Minibinder mutations against a Streptomyces anti-anti-sigma factor

The binder covered a mostly helical surface of a Streptomyces anti-anti-sigma factor, where leucine, isoleucine and valine side chains lay among small polar residues and several arginines. Every statement about binding here was inferred from computed structures, with nothing measured.

Target sequence: MSHSAGSDDDRSTRVGRSSPESPEAVQYEFQGTQVVVAQGAYDPASITPLAVALRSVAEKHPRVVVDTVAVTFADSTFLNLLIGIHRTIDLRILAPPTQLRRLLELTGTDRVFKVYANLEDAVA

Starting 80-residue minibinder: SPAEAFFAGLEEIQRRNRGRFSFEELLERMRESEEGARVARRAFEIFRAQIEGREPTEADREAQREFMRRFREVYREAYQ

Backbone model:
Amino acid sequence: MSHSAGSDDDRSTRVGRSSPESPEAVQYEFQGTQVVVAQGAYDPASITPLAVALRSVAEKHPRVVVDTVAVTFADSTFLNLLIGIHRTIDLRILAPPTQLRRLLELTGTDRVFKVYANLEDAVA
Amino acid sequence: SPAEAFFAGLEEIQRRNRGRFSFEELLERMRESEEGARVARRAFEIFRAQIEGREPTEADREAQREFMRRFREVYREAYQ
């Protein structure tokens, strides 16, 4: 009697809104401040793990650093999430890459968000 | 929120673009004319105030609607 382990290898590659390549967002504490790591390309189908992590931090902590060094694409979906967090706690943005910096500049949100080049400054 | 609604509208326009022009490219095209730049500057000034919790006035909402109309025109012209 063979028992299938329930592996859905072919089904896991089907196109959908949620991406299996976007696991729960990595987070850690540095000098008393929660850091949440954003990475890859963000759109409505991929944003949920980051959104869940950031909202969870915002419920429990007065500050969050979002490390954006590995973000390869962001649009209004990503900005809307950050706007929501900004309105609730002290949001800090660490190391935005060129495309994200450009988006912040074009929308003027670079004058709203606190942006830092390194982690030590972001948690000061 | 009003700020979130404004960006959702921009994303809808970009989706219809089907990736031919990025949001940034369309915004830069809009700013090439003096009038387009003025309309965009006003809309994003209002947007920043909304992020900081300031309630939009009717004049603010009209200014952002004008931005959306002009942004759609830029999109249409890019696809001629």
């Amino acid at each position: 009697m063979s028992h299938s382990a329930g592996s859905d290898d072919d089904r896991s590659t089907r196109v959908g809104r949620s991406s299996p390549e976007s696991p729960e967002a990595v987070q850690y504490e540095f000098q008393g401040t929660q850091v949440v790591v954003a990475q890859g390309a963000y759109d409505p189908a991929s944003i949920t793990p980051l959104a869940v992590a950031l909202r969870s931090v915002a419920e429990k902590h007065p500050r969050v650093v979002v490390d954006t060094v590995a973000v390869t694409f962001a649009d209004s979906t990503f900005l809307n999430l950050l706007i929501g967090i900004h309105r609730t706690i002290d949001l800090r943005i660490l190391a935005p890459p060129t495309q994200l910096r450009r988006l912040l500049e074009l929308t003027g949100t670079d004058r709203v968000f606190k942006v830092y080049a390194n982690l030590e400054d972001a948690v000061a | 929120s009003p700020a979130e609604a404004f960006f959702a509208g921009l994303e809808e326009i970009q989706r219809r673009n089907r990736g031919r022009f990025s949001f940034e490219e369309l915004l830069e095209r809009m700013r090439e004319s003096e009038e387009g730049a003025r309309v965009a500057r006003r809309a994003f000034e209002i947007f920043r105030a909304q992020i900081e919790g300031r309630e939009p006035t009717e004049a603010d909402r009209e200014a952002q609607r004008e931005f959306m109309r002009r942004f759609r025109e830029v999109y249409r012209e890019a696809y001629q």

Each variant was compared with the parent sequence, meaning the best design up to that point.

Following F7P, predicted binding to the target was sharply reduced. Phe7, in the binder's first helix, had rested against target Ser76, Leu79, Asn80 and Thr107, and with proline the binder could not be placed reliably. Proline probably both removed that packing and distorted the helix.

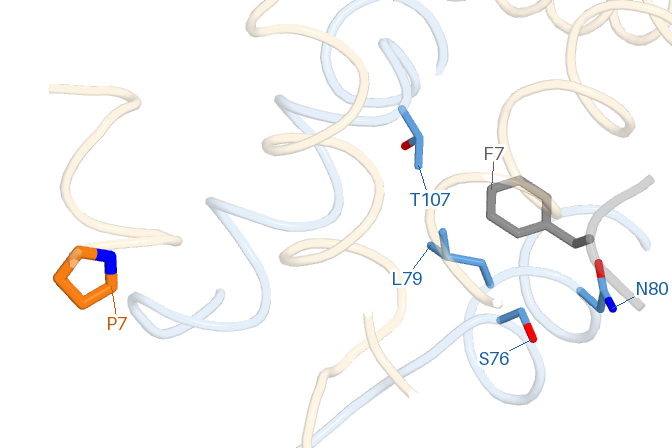
F7P laid onto the earlier pose near target Ser76, Leu79, Asn80 and Thr107, with the old side chain gray, the new one orange and target residues blue. Throughout, dashed lines are the polar contacts of just the one model drawn; the description keeps to bonds found in a majority of the models.

For the F7M/R54E variant, binding was expected to be stronger, and it became the parent sequence. Met7 kept the contacts with target Ser76, Leu79 and Asn80 but not Thr107, while binder loop residue 54 made no lasting contact in either form. Flexible, helix-friendly methionine may have suited this patch, though the two mutations were not separated.

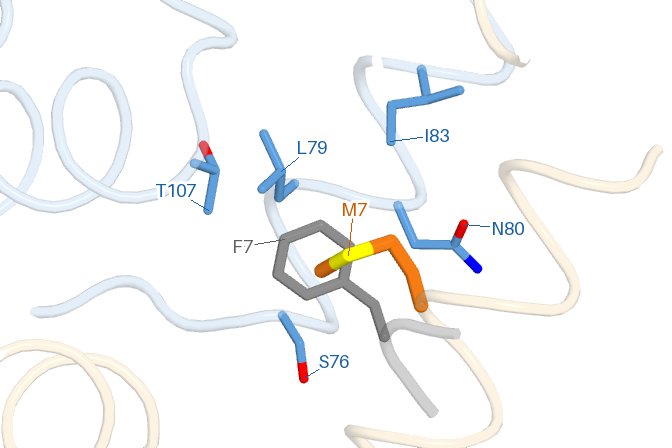
F7M beside target Ser76, Leu79, Asn80, Ile83 and Thr107.

With S1Q/F47V in the binder, predicted affinity fell. Binder residue 1 only grazed target Arg87 either way. In the third helix, Phe47 had lain against target Ile83 and Thr109, and valine lost both contacts, so its short, branched side chain was the likelier cause.

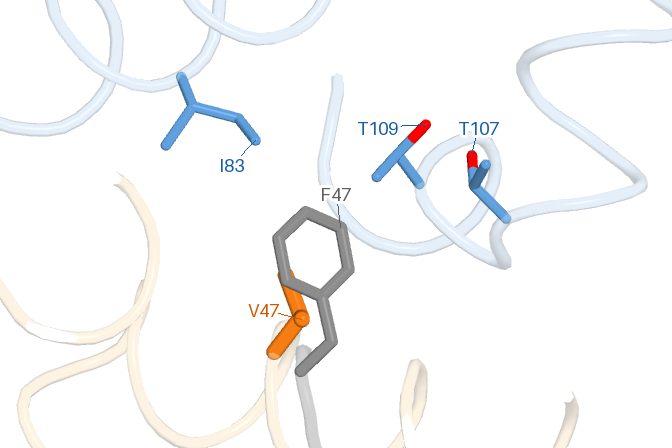
F47V beside target Ile83, Thr107 and Thr109.

In the modelled complex, A43G was an affinity-enhancing change and was carried forward. Neither residue at this third-helix position made steady contact with the target, although binder Ser1 now settled against target Arg87. The local contacts did not explain the gain.

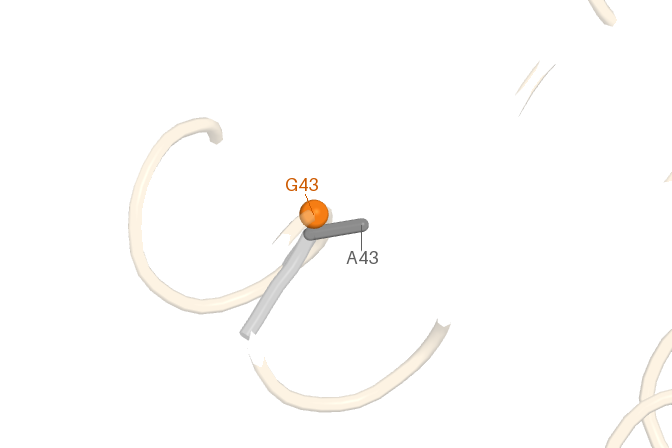
A43G, with no target residue close enough to draw.

Following E11D/A78L, computed binding was greatly reduced. Binder Glu11, in the first helix, had hydrogen-bonded to target Thr77, while Ala78 in the binder's fourth helix had no steady partner. The variant gave no dependable pose, so neither mutation could be singled out.

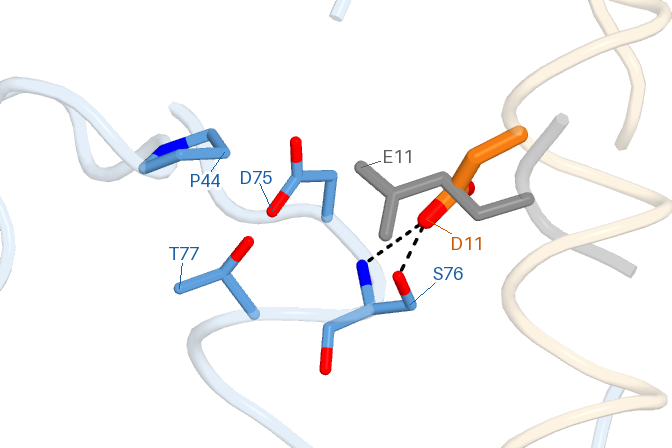
E11D near target Pro44, Asp75, Ser76 and Thr77.

For E24I/R31E, expected binding was on par with the parent sequence's. In the second helix, Glu24 had touched target Arg102 and Leu106, whereas isoleucine reached Gln99, Leu103 and Leu106. Binder residue 31 went from leaning on target Leu106 to brushing it, so a gain and a loss may have cancelled.

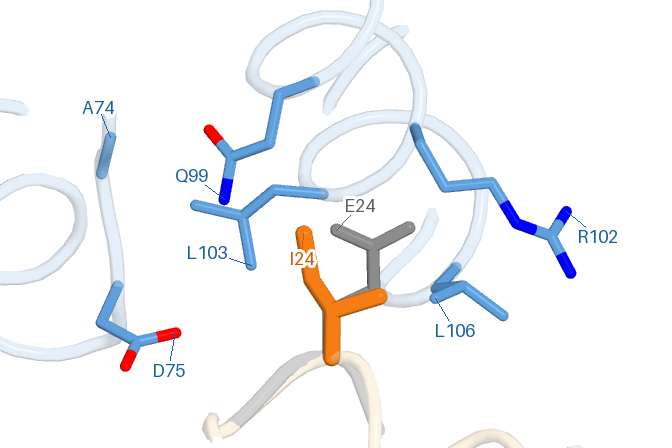
E24I near target Gln99, Arg102, Leu103 and Leu106.

When the binder carried M7T/Q14N, its predicted affinity fell steeply. Met7 had covered target Ser76, Leu79 and Asn80, binder Gln14 had no stable contact, and the variant could not be positioned with confidence. Threonine, shorter than methionine and less suited to a helix, was the more plausible cause.

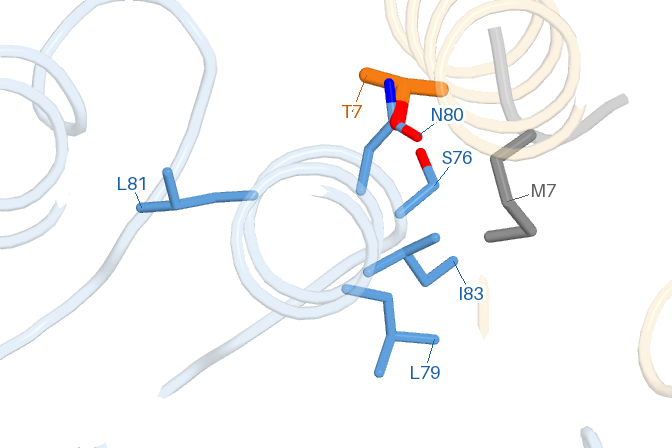
M7T laid onto the earlier pose near target Ser76, Leu79, Asn80 and Ile83.

For the binder in complex with the target, E24I/F47L was predicted to enhance affinity, and both mutations were kept. Ile24 added target Gln99 and Leu103 to glutamate's contacts with Arg102 and Leu106, plausibly a better match for two leucines. Leu47 only skimmed target Ile83 and Thr109, where phenylalanine had packed. Elsewhere, binder Met7 reached target Ile83, binder Gln14 hydrogen-bonded to target Ser76, and binder Arg31 approached the like-charged target Arg102. Neither mutation was tested alone.

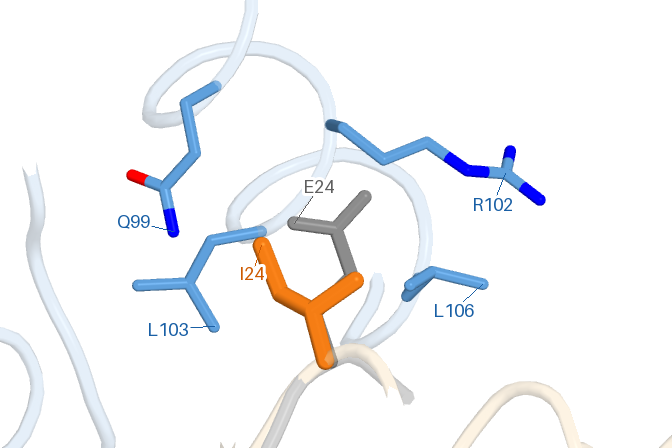
E24I beside target Gln99, Arg102, Leu103 and Leu106.

Following S22M/E28F, modelled binding was much reduced. Binder loop residue 22 kept target Phe73 and added Gln99. In the second helix, Phe28 still lay against target Arg102 and Leu106, but glutamate's salt bridge to that arginine was gone. Losing the charge pair probably outweighed any added packing.

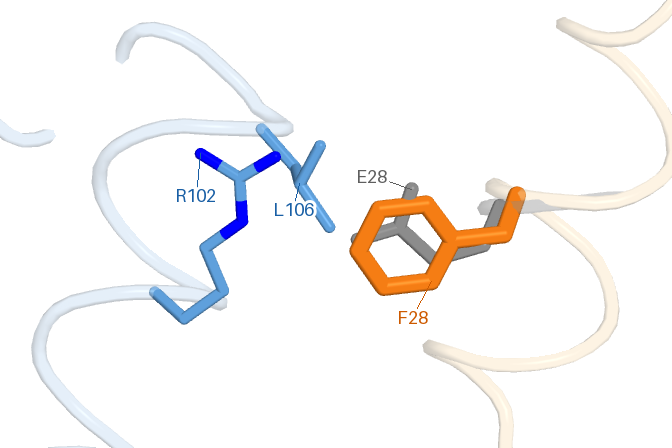
E28F beside target Arg102 and Leu106.

For the F44Q variant, binding was expected to be weaker than the parent sequence's. Phe44, in the third helix, had rested on target Leu106 and Thr107. Glutamine instead hydrogen-bonded to the backbone of target Glu105 and Leu106 and touched Thr107 and Gly108, while binder Met7, Glu11 and Ser22 each lost a contact. The polar bonds apparently did not replace the ring's nonpolar packing.

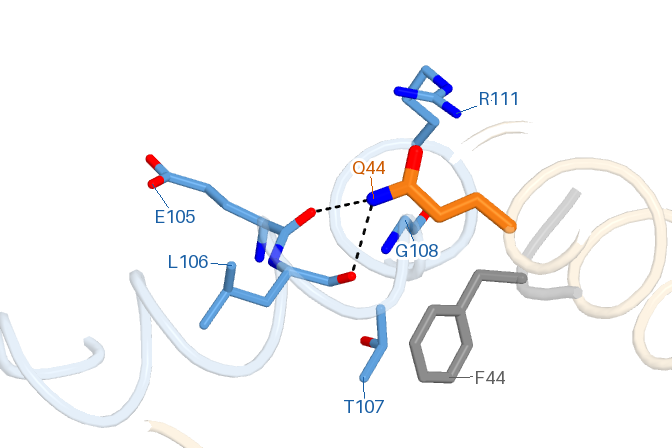
F44Q beside target Glu105, Leu106, Thr107 and Gly108.

With E11D/Q50D, the binder's computed affinity dropped a long way. Asp11 replaced packing against target Ser76 and Thr77 with hydrogen bonds. In the third helix, Asp50 exchanged a backbone hydrogen bond to target Arg87 for a salt bridge. Binder Ile24, however, lost target Arg102 and Leu106, suggesting that the new polar contacts came with a shift away from the leucine patch.

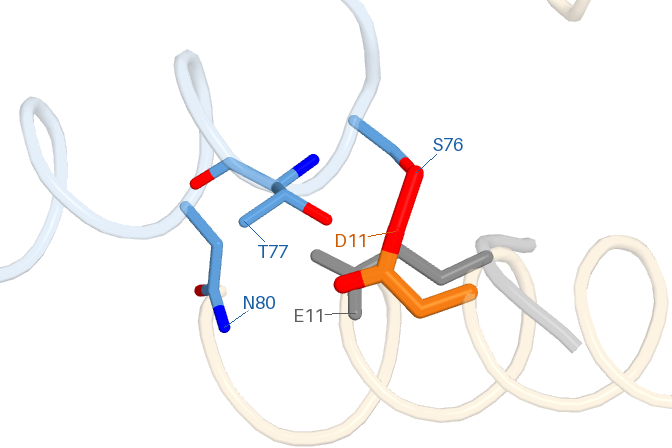
E11D beside target Ser76, Thr77 and Asn80.

In the predicted complex, F67A was an affinity-reducing change. This fourth-helix position had no steady target contact before or after, yet binder Ile24 lost target Arg102 and Leu106, and binder Phe44 also lost Leu106. Phe67 may have supported the contacting helices from within the binder.

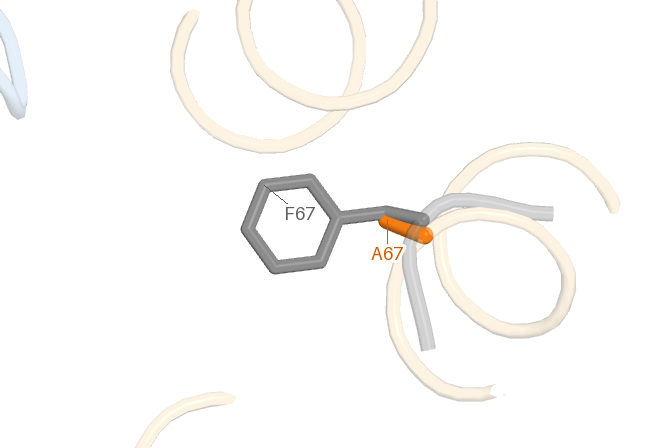
F67A, with no target residue near enough to show.

Following F23R/F44L, predicted binding was severely reduced, and no reliable pose emerged. Phe23, in the second helix, had lain against target Asp75, Ser76 and Leu103, and Phe44 against target Leu106 and Thr107. Placing a charge beside leucine, shrinking residue 44, or both could have been responsible.

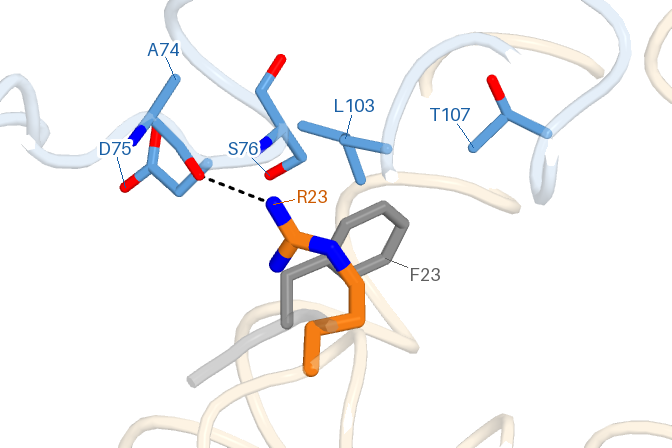
F23R near target Asp75, Ser76, Leu103 and Thr107.

For L10F/A78L, binding was expected to be stronger, and this variant became the parent sequence. In the first helix, Phe10 pressed against target Ser76, which leucine had only grazed, while binder Glu11 and Gln14 gave up their contacts with that serine. Binder residue 78 still had no steady contact. The larger ring may have filled the space better, though an indirect effect of A78L remained possible.

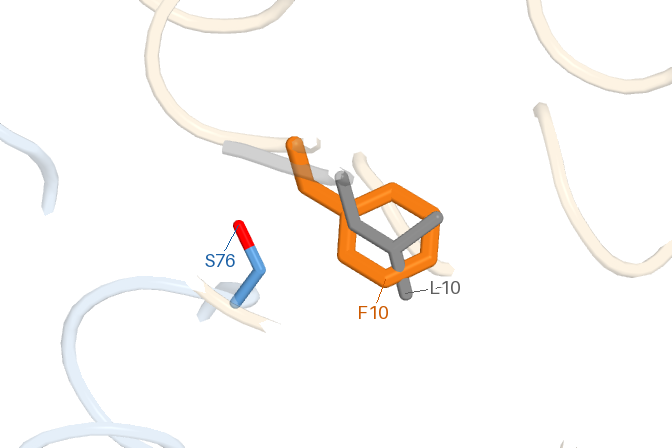
L10F beside target Ser76.

When the binder carried E11D/R31E, its predicted affinity held about steady. Asp11 hydrogen-bonded to target Thr77, where glutamate had only brushed Thr77 and Asn80, and binder Arg48 gained a bond to the backbone of target Thr107. Glu31 removed the like-charge pairing with target Arg102 but loosened contact with Leu106, perhaps an even trade.

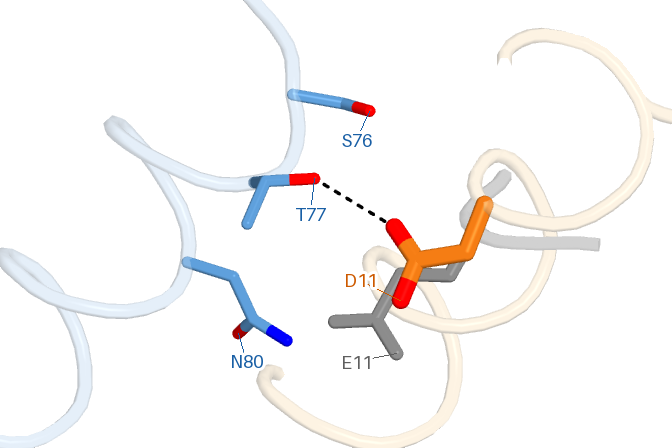
E11D with target Ser76, Thr77 and Asn80.

For the modelled complex, E11D/M68L was an affinity-neutral change. Asp11 turned light contact into hydrogen bonds with target Ser76 and Thr77, and binder residue 68, in the fourth helix, stayed off the interface. Such bonds may have gained little over bonds to water.

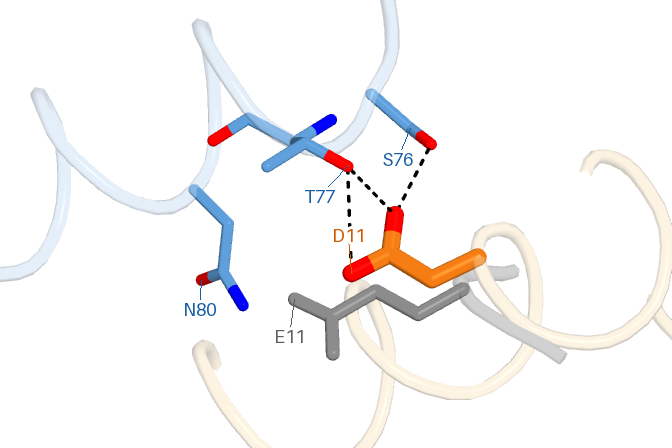
E11D next to target Ser76, Thr77 and Asn80.

Following L26V, computed binding was essentially unaltered. Neither side chain at this second-helix position engaged the target steadily. Binder Gln14 gained a hydrogen bond to target Asp75, while binder Ser22 lost target Phe73.

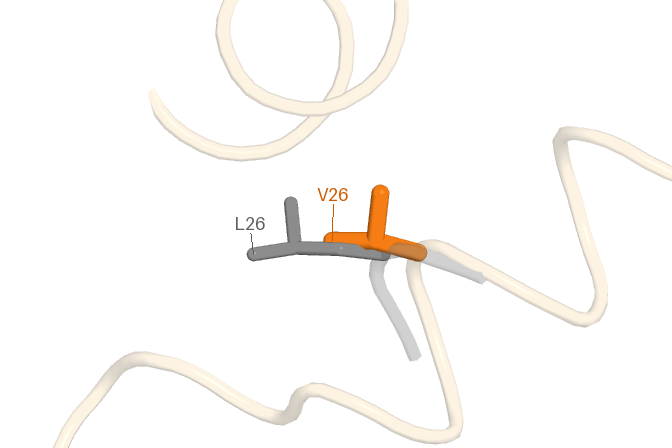
L26V, with no target residue within drawing range.

For the A3H variant, expected binding was level with the parent sequence's. In the first helix, alanine had skimmed target Asn80 and Ile83, whereas histidine rested on Ile83 and Arg87. Binder Gln14 also gained target Asp75, but binder Ser1, Met7 and Ser22 each lost a contact, possibly offsetting the additions.

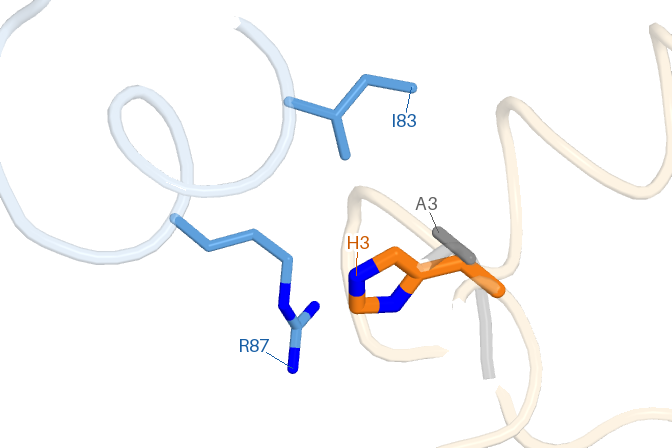
A3H beside target Ile83 and Arg87.

The best design overall was the one produced by L10F/A78L. It carried F7M/L10F/E24I/A43G/F47L/R54E/A78L and was predicted to bind far better than the start, through a confidently modelled interface.

Final sequence: SPAEAFMAGFEEIQRRNRGRFSFIELLERMRESEEGARVARRGFEILRAQIEGEEPTEADREAQREFMRRFREVYRELYQ

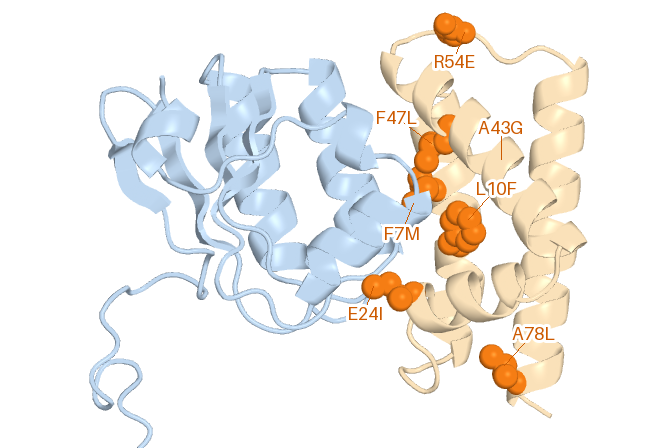
The final complex, with the target pale blue, the binder pale orange and side chains that differ from the start as orange spheres.

Taken together, the predictions favored nonpolar cover for two target patches. Around target Leu103, Leu106 and Thr107, this came from binder Phe23, Ile24, Leu27 and Phe44, with the acidic Glu28 pairing with target Arg102 alongside. Around target Ser76, Leu79 and Ile83, it came from a flexible methionine at binder position 7 and an aromatic ring at 10. Binder Arg48 and Ile51 extended the interface to target Val112. The favored designs also had leucine or phenylalanine at binder position 47 and, away from direct contact, glycine at 43 and a bulky residue at 67.

The predictions disfavored proline at binder position 7, glutamine at 44 and alanine at 67. Less certainly, because each came with a second mutation, they disfavored threonine at 7, arginine at 23, phenylalanine at 28, valine at 47 and aspartate at 50. Extra hydrogen bonds or salt bridges brought no predicted benefit where nonpolar packing was lost with them.